The target, a ubiquitin-conjugating enzyme E2 from Catovirus: MIPRNIQLIDELEESMKGKYGEVSFGVLDNDITLTNWQGSIITNKGDIIEFTFVCEMNYPMTPPKITFNINNQNNYITKICLNDGTLKNDVKEKLDWKSNHTIGEYLTRIKRMIDN

The starting antibody Fv: VH: QVQLQQSDAELVKPGASVKISCKASGYNLTFLSIHWVKQKPEQGLEWIGYISTYNGNAKYNEKFKGKATLTADKSSSTAYMQLNSLTSEDSAVYFCKMQILRYWGQGTTLTVSS VL: DIVMTQSQKFMSTSLGNRVSVTCKASQNINDYLAWFQQKPGQSPKTLIYSAKYRASGVPDRFTGSGSGTDFTLTINNVQSEDLAEYFCQQAYSTPLTFGGGTKLEIK

Binder residues carry VH or VL and are numbered sequentially along each chain; unprefixed residues are the target's. The site spans a helix bearing M16 and K17, the G18–E22 loop, and strands including S24, V27, S40 and I42.

All structures and effects of edits come from predictions, not measurements. Each design is made from and compared with the reference, the best design so far.

## Design 1

VH N55D leaves predicted affinity about the same. This CDR-H2 asparagine only grazes N30, and aspartate makes no lasting contact, so little seems to be at stake.

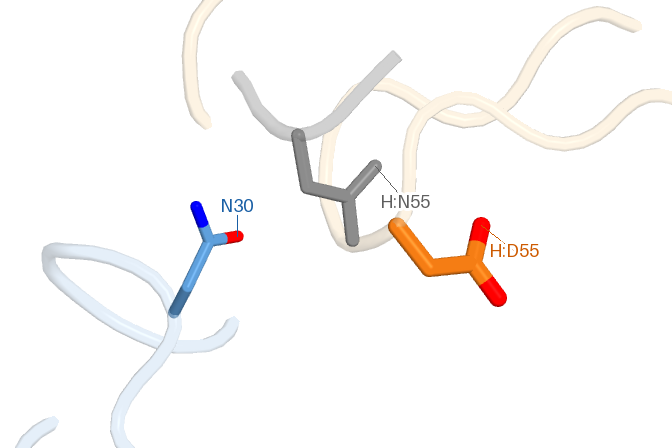
VH N55D near N30, with old side chains gray, new ones orange and target residues blue. Dashes in these pictures mark polar contacts in a single prediction; the text follows the consensus of the predictions, so the two can differ.

## Design 2

VH Y50W + VH K59G is predicted to bind far more weakly. In CDR-H2, VH Y50 rests against M16, while VH K59 brushes E13. Tryptophan may be too bulky here, but the variant cannot be placed reliably, leaving the cause uncertain.

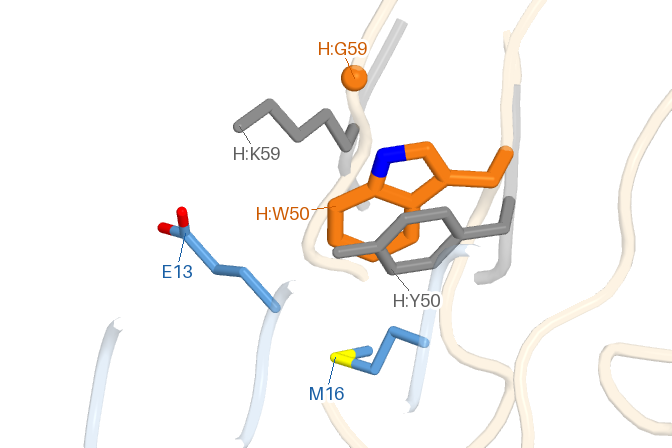
VH Y50W + VH K59G with E13 and M16.

## Design 3

With VH Y50R + VL S56Q, predicted affinity falls steeply. Arginine puts a charge beside hydrophobic M16, and glutamine replaces a CDR-L2 serine that hydrogen-bonds to E22 and touches N44. Either could be responsible; no dependable pose emerges.

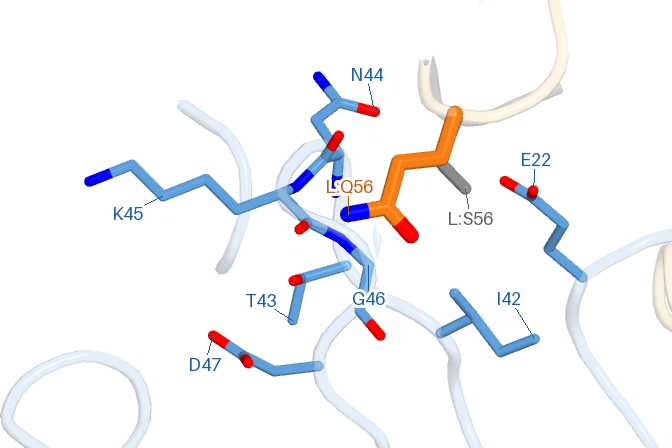
VL S56Q overlaid on the reference pose, with E22 and I42–D47.

## Design 4

VH L32R + VL Y32F comes out behind in the prediction. In CDR-H1, arginine reaches S24 and hydrogen-bonds to S40, where leucine hardly met the target. The CDR-L1 phenylalanine keeps K19 and adds E14. Elsewhere, VH Q99 loses its packing with S24 and VL Y53 its hydrogen bond to R112, which may outweigh the gains.

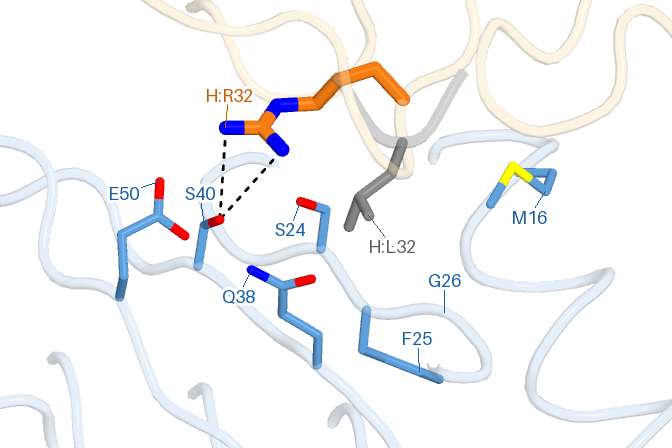
VH L32R among M16, S24–G26, Q38 and S40.

## Design 5

VH L32E + VL Y49F + VL S56G is predicted to bind more tightly and becomes the reference. Glutamate hydrogen-bonds to S24, plausibly suiting that hydroxyl better than leucine did. The framework phenylalanine still lies along Y20–E22, and glycine retains the backbone hydrogen bond to E22 while shedding serine's other contacts. VH Q99 also gains a bond to the V23 backbone. No single edit can be credited.

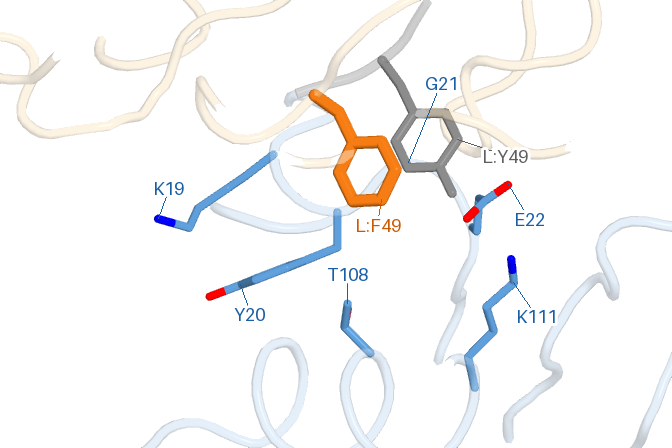
VL Y49F beside K19–E22, T108 and K111.

## Design 6

VH Y54T + VH R102G + VL A55K lowers predicted affinity sharply, and the pose shifts. Glycine removes CDR-H3's salt bridge with E22 and hydrogen bonds to the T43 and N44 backbone, a likely major cost. Threonine gives up tyrosine's contact with V27, and lysine, replacing an alanine near E22, finds no steady partner.

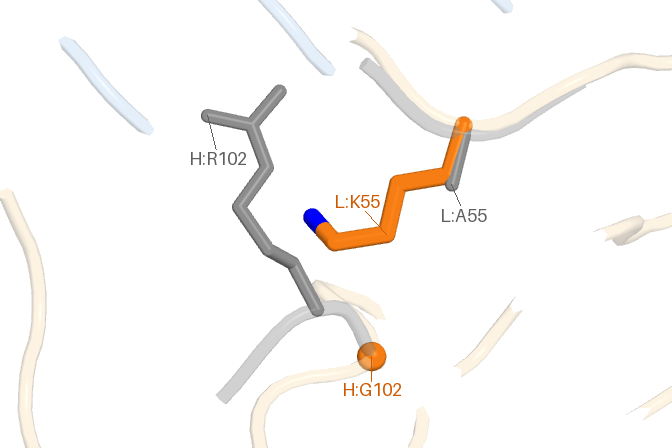
VH R102G + VL A55K, with the old binder overlaid on the new pose and no target residue close enough to draw.

## Design 7

VH G26N + VL D31Q + VL Y32E finishes far behind in the prediction. VL D31's salt bridge with K19 disappears, and VL Y32's hydrogen bond to E14 gives way to a like-charge encounter. Both look unfavorable for CDR-L1. VH position 26 remains marginal beside I48.

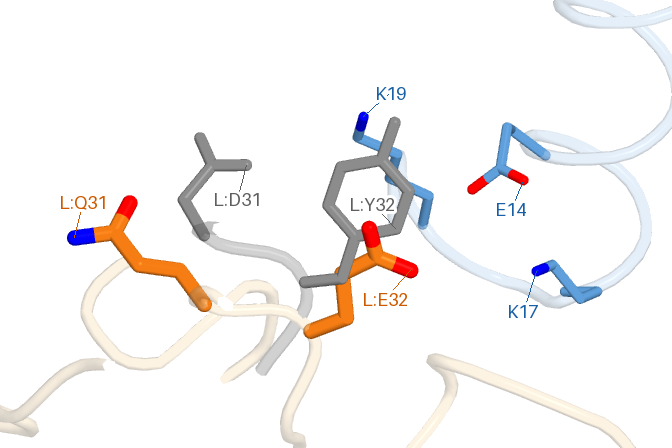
VL D31Q + VL Y32E with E14, K17 and K19.

## Design 8

VH R102H alone is predicted to bind much more weakly, with no trustworthy pose. Histidine is shorter and mostly neutral, so it probably cannot replace arginine's pairing with E22 or its reach to T43 and N44.

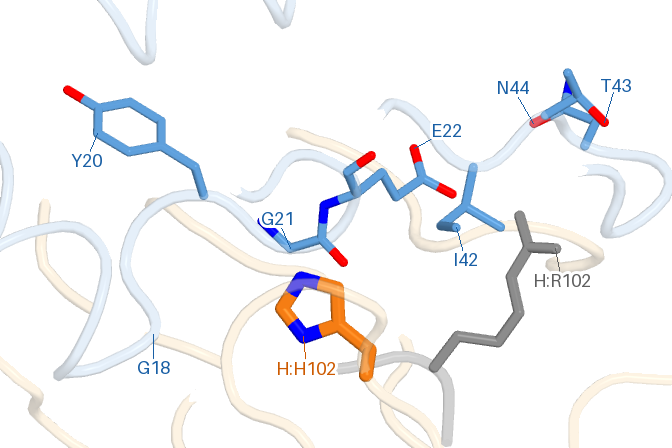
VH R102H overlaid on the reference pose, with G18, Y20–E22 and I42–N44.

## Design 9

For VH H35Q + VH R102H + VL L96Q, predicted affinity falls. The new histidine bonds to the G18 backbone instead of engaging E22. Neither glutamine holds the target, whereas VH H35 bonded to the M16 backbone and, with VL L96, flanked K17. The contacts do not explain why the drop is smaller than for VH R102H alone.

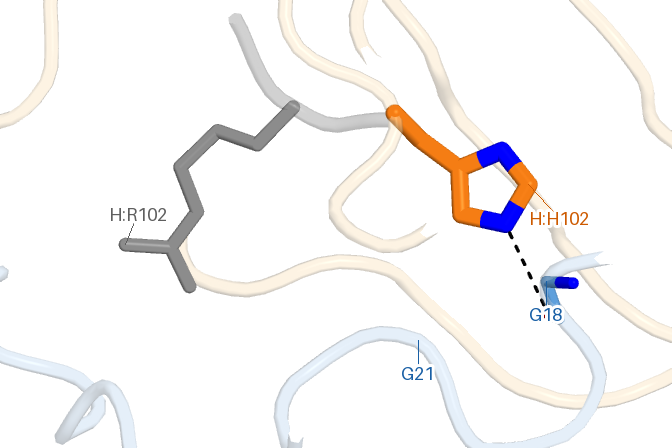
VH R102H near G18 and G21, with the old binder overlaid on the new pose.

## Design 10

VL F49Y raises predicted affinity and is carried forward. The ring stays against Y20–E22, and the restored hydroxyl adds a hydrogen bond to E22. This suggests that design 5 gained through its other edits.

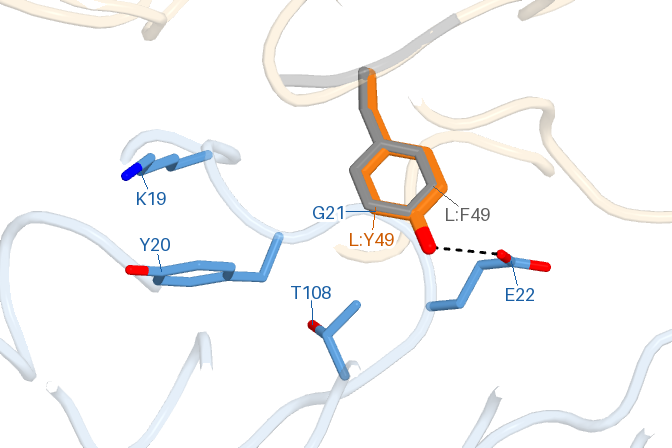
VL F49Y beside K19–E22 and T108.

## Design 11

VL S93E comes out level in the prediction. Like serine, this CDR-L3 glutamate only skims K17, forming no salt bridge despite the opposite charge.

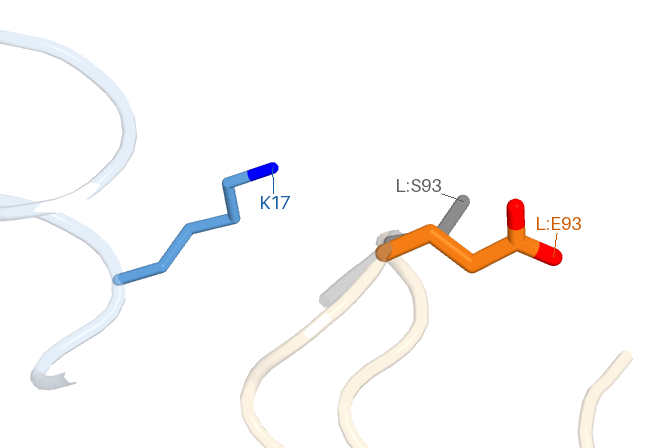
VL S93E next to K17.

## Design 12

VH F31Q + VL A91V comes out ahead in the prediction, giving a new reference. In CDR-H1, glutamine covers F25, G26 and Q38, giving up phenylalanine's contacts with S24, G39 and S40 but hydrogen-bonding to the V27 backbone. In CDR-L3, valine fits against K17–K19, which alanine scarcely reached. The polar bond, the fuller packing or both may help.

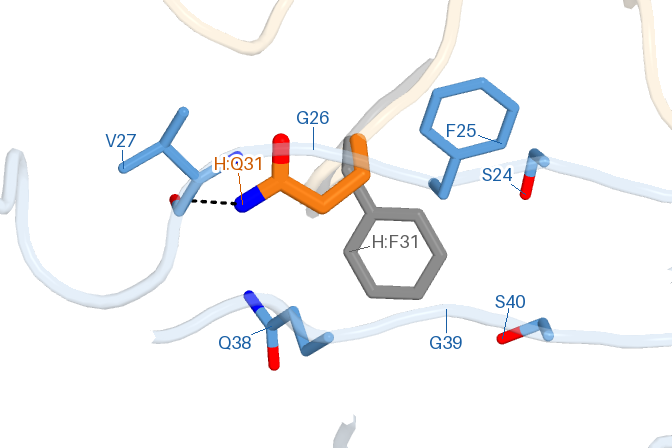
VH F31Q over S24–V27 and Q38–S40.

## Design 13

Predicted affinity drops steeply with VH Y50D + VH S52A + VL D31A. The edits remove the ring against M16 and K17, trim a serine touching M16, and delete the charge paired with K19. The variant's placement is too uncertain to separate these effects.

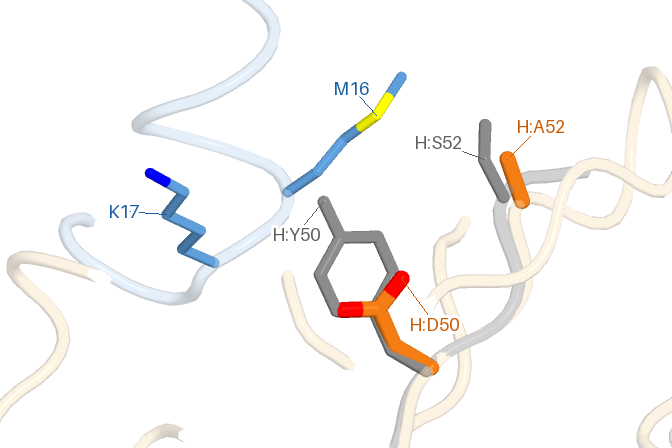
VH Y50D + VH S52A overlaid on the reference pose, with M16 and K17.

## Design 14

VH E32P + VH Y50R + VL L96N is predicted to bind far more weakly. Arginine keeps M16 and forms a salt bridge with E13, but both it and asparagine lose the earlier packing with K17. Proline cannot make glutamate's hydrogen bond to S24. The new bridge apparently fails to offset these losses.

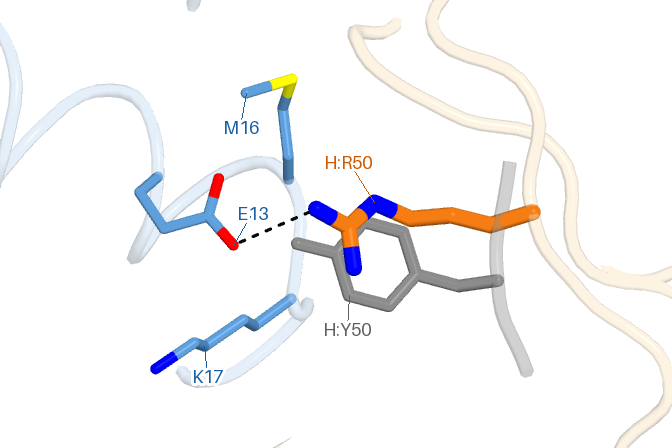
VH Y50R with E13, M16 and K17.

## Design 15

VH Y54V + VH I100L barely changes predicted affinity, and the reference stays. Valine trades V27 for L12, M16 and G26. In CDR-H3, leucine covers the same E22, V23 and S40–I42 patch as isoleucine. Both sites seem to accept another hydrophobic shape.

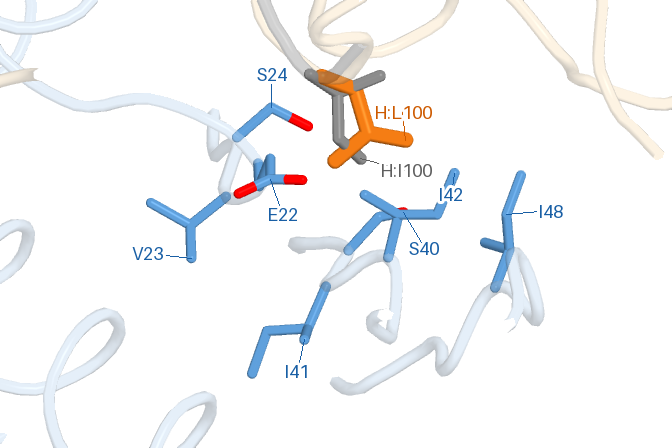
VH I100L among E22–S24, S40–I42 and I48.

## Design 16

VH Y54R + VL D31N falls behind in the prediction. Arginine only brushes L12, V27 and N30, where tyrosine sat against V27. Asparagine reduces the K19 salt bridge to a hydrogen bond. Either loss could matter.

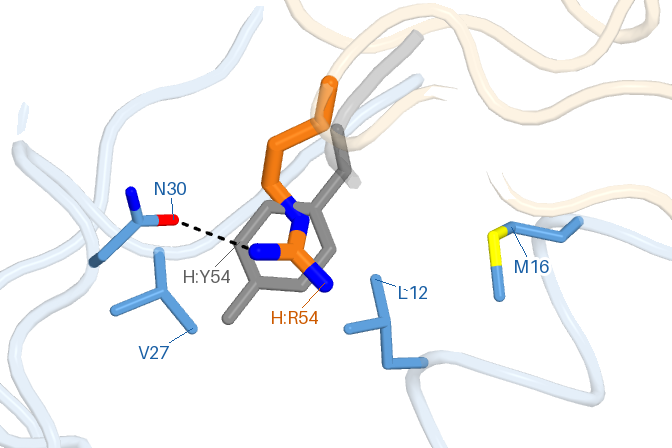
VH Y54R near L12, M16, V27 and N30.

## Design 17

VH Y50M + VH Q99V is predicted to bind about as tightly as the reference and is not kept. Methionine retains K17 but leaves M16. In CDR-H3, valine touches G18 in place of glutamine's hydrogen bonds to S15 and V23. New bonds from VH Y54 to N30 and VL S50 to K19 may compensate.

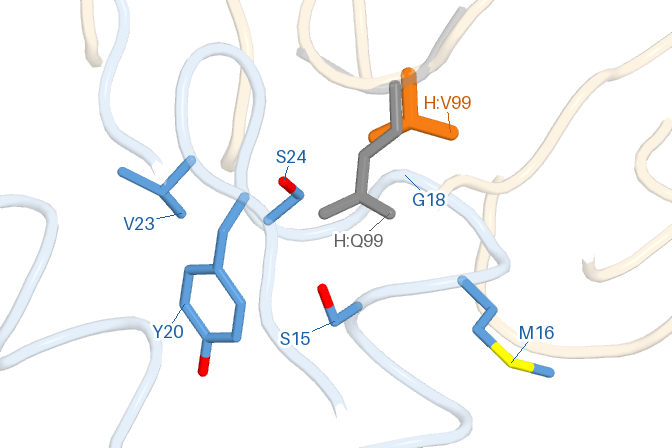
VH Q99V among S15, M16, G18, Y20, V23 and S24.

## The final design

Design 12 is the best overall, carrying VH F31Q + VH L32E + VL S56G + VL A91V. It is predicted to bind far more tightly than the start, with a confidently modelled interface.

Its sequence: VH: QVQLQQSDAELVKPGASVKISCKASGYNLTQESIHWVKQKPEQGLEWIGYISTYNGNAKYNEKFKGKATLTADKSSSTAYMQLNSLTSEDSAVYFCKMQILRYWGQGTTLTVSS VL: DIVMTQSQKFMSTSLGNRVSVTCKASQNINDYLAWFQQKPGQSPKTLIYSAKYRAGGVPDRFTGSGSGTDFTLTINNVQSEDLAEYFCQQVYSTPLTFGGGTKLEIK

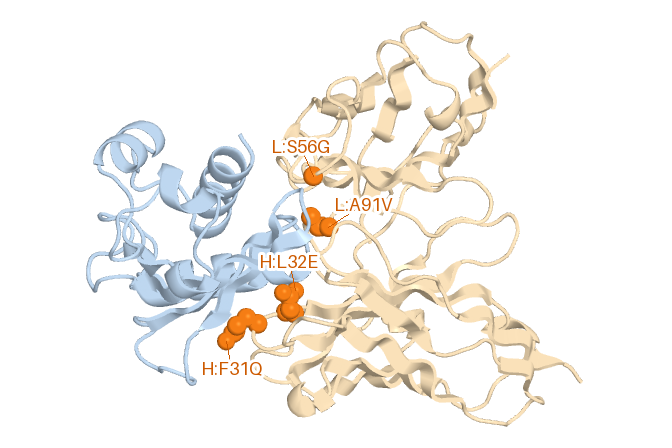
The final complex, with the target pale blue, the binder pale orange and side chains changed from the start as orange spheres.

## What the target wants

The predictions most directly favor arginine at VH 102, paired with E22, and tyrosine over phenylalanine at VL 49, along the Y20–G21 loop. Single edits support both, although the tyrosine's hydrogen bond to E22 does not persist in the final model.

The remaining preferences rest on combined edits. Around M16 and K17, the predictions favor tyrosine or methionine at VH 50, histidine at VH 35, valine at VL 91 and leucine at VL 96. K19 and E14 suit aspartate at VL 31 and tyrosine at VL 32. The strands suit hydrogen-bonding glutamine at VH 31 and glutamate at VH 32, with hydrophobic side chains at VH 54 and VH 100.

The predictions argue against shortening VH R102, neutralizing VL D31, placing an acid beside E14, making VL 96 polar, or putting a charge or tryptophan at VH 50. Adding acids at peripheral VH 55 or VL 93 brings no predicted gain.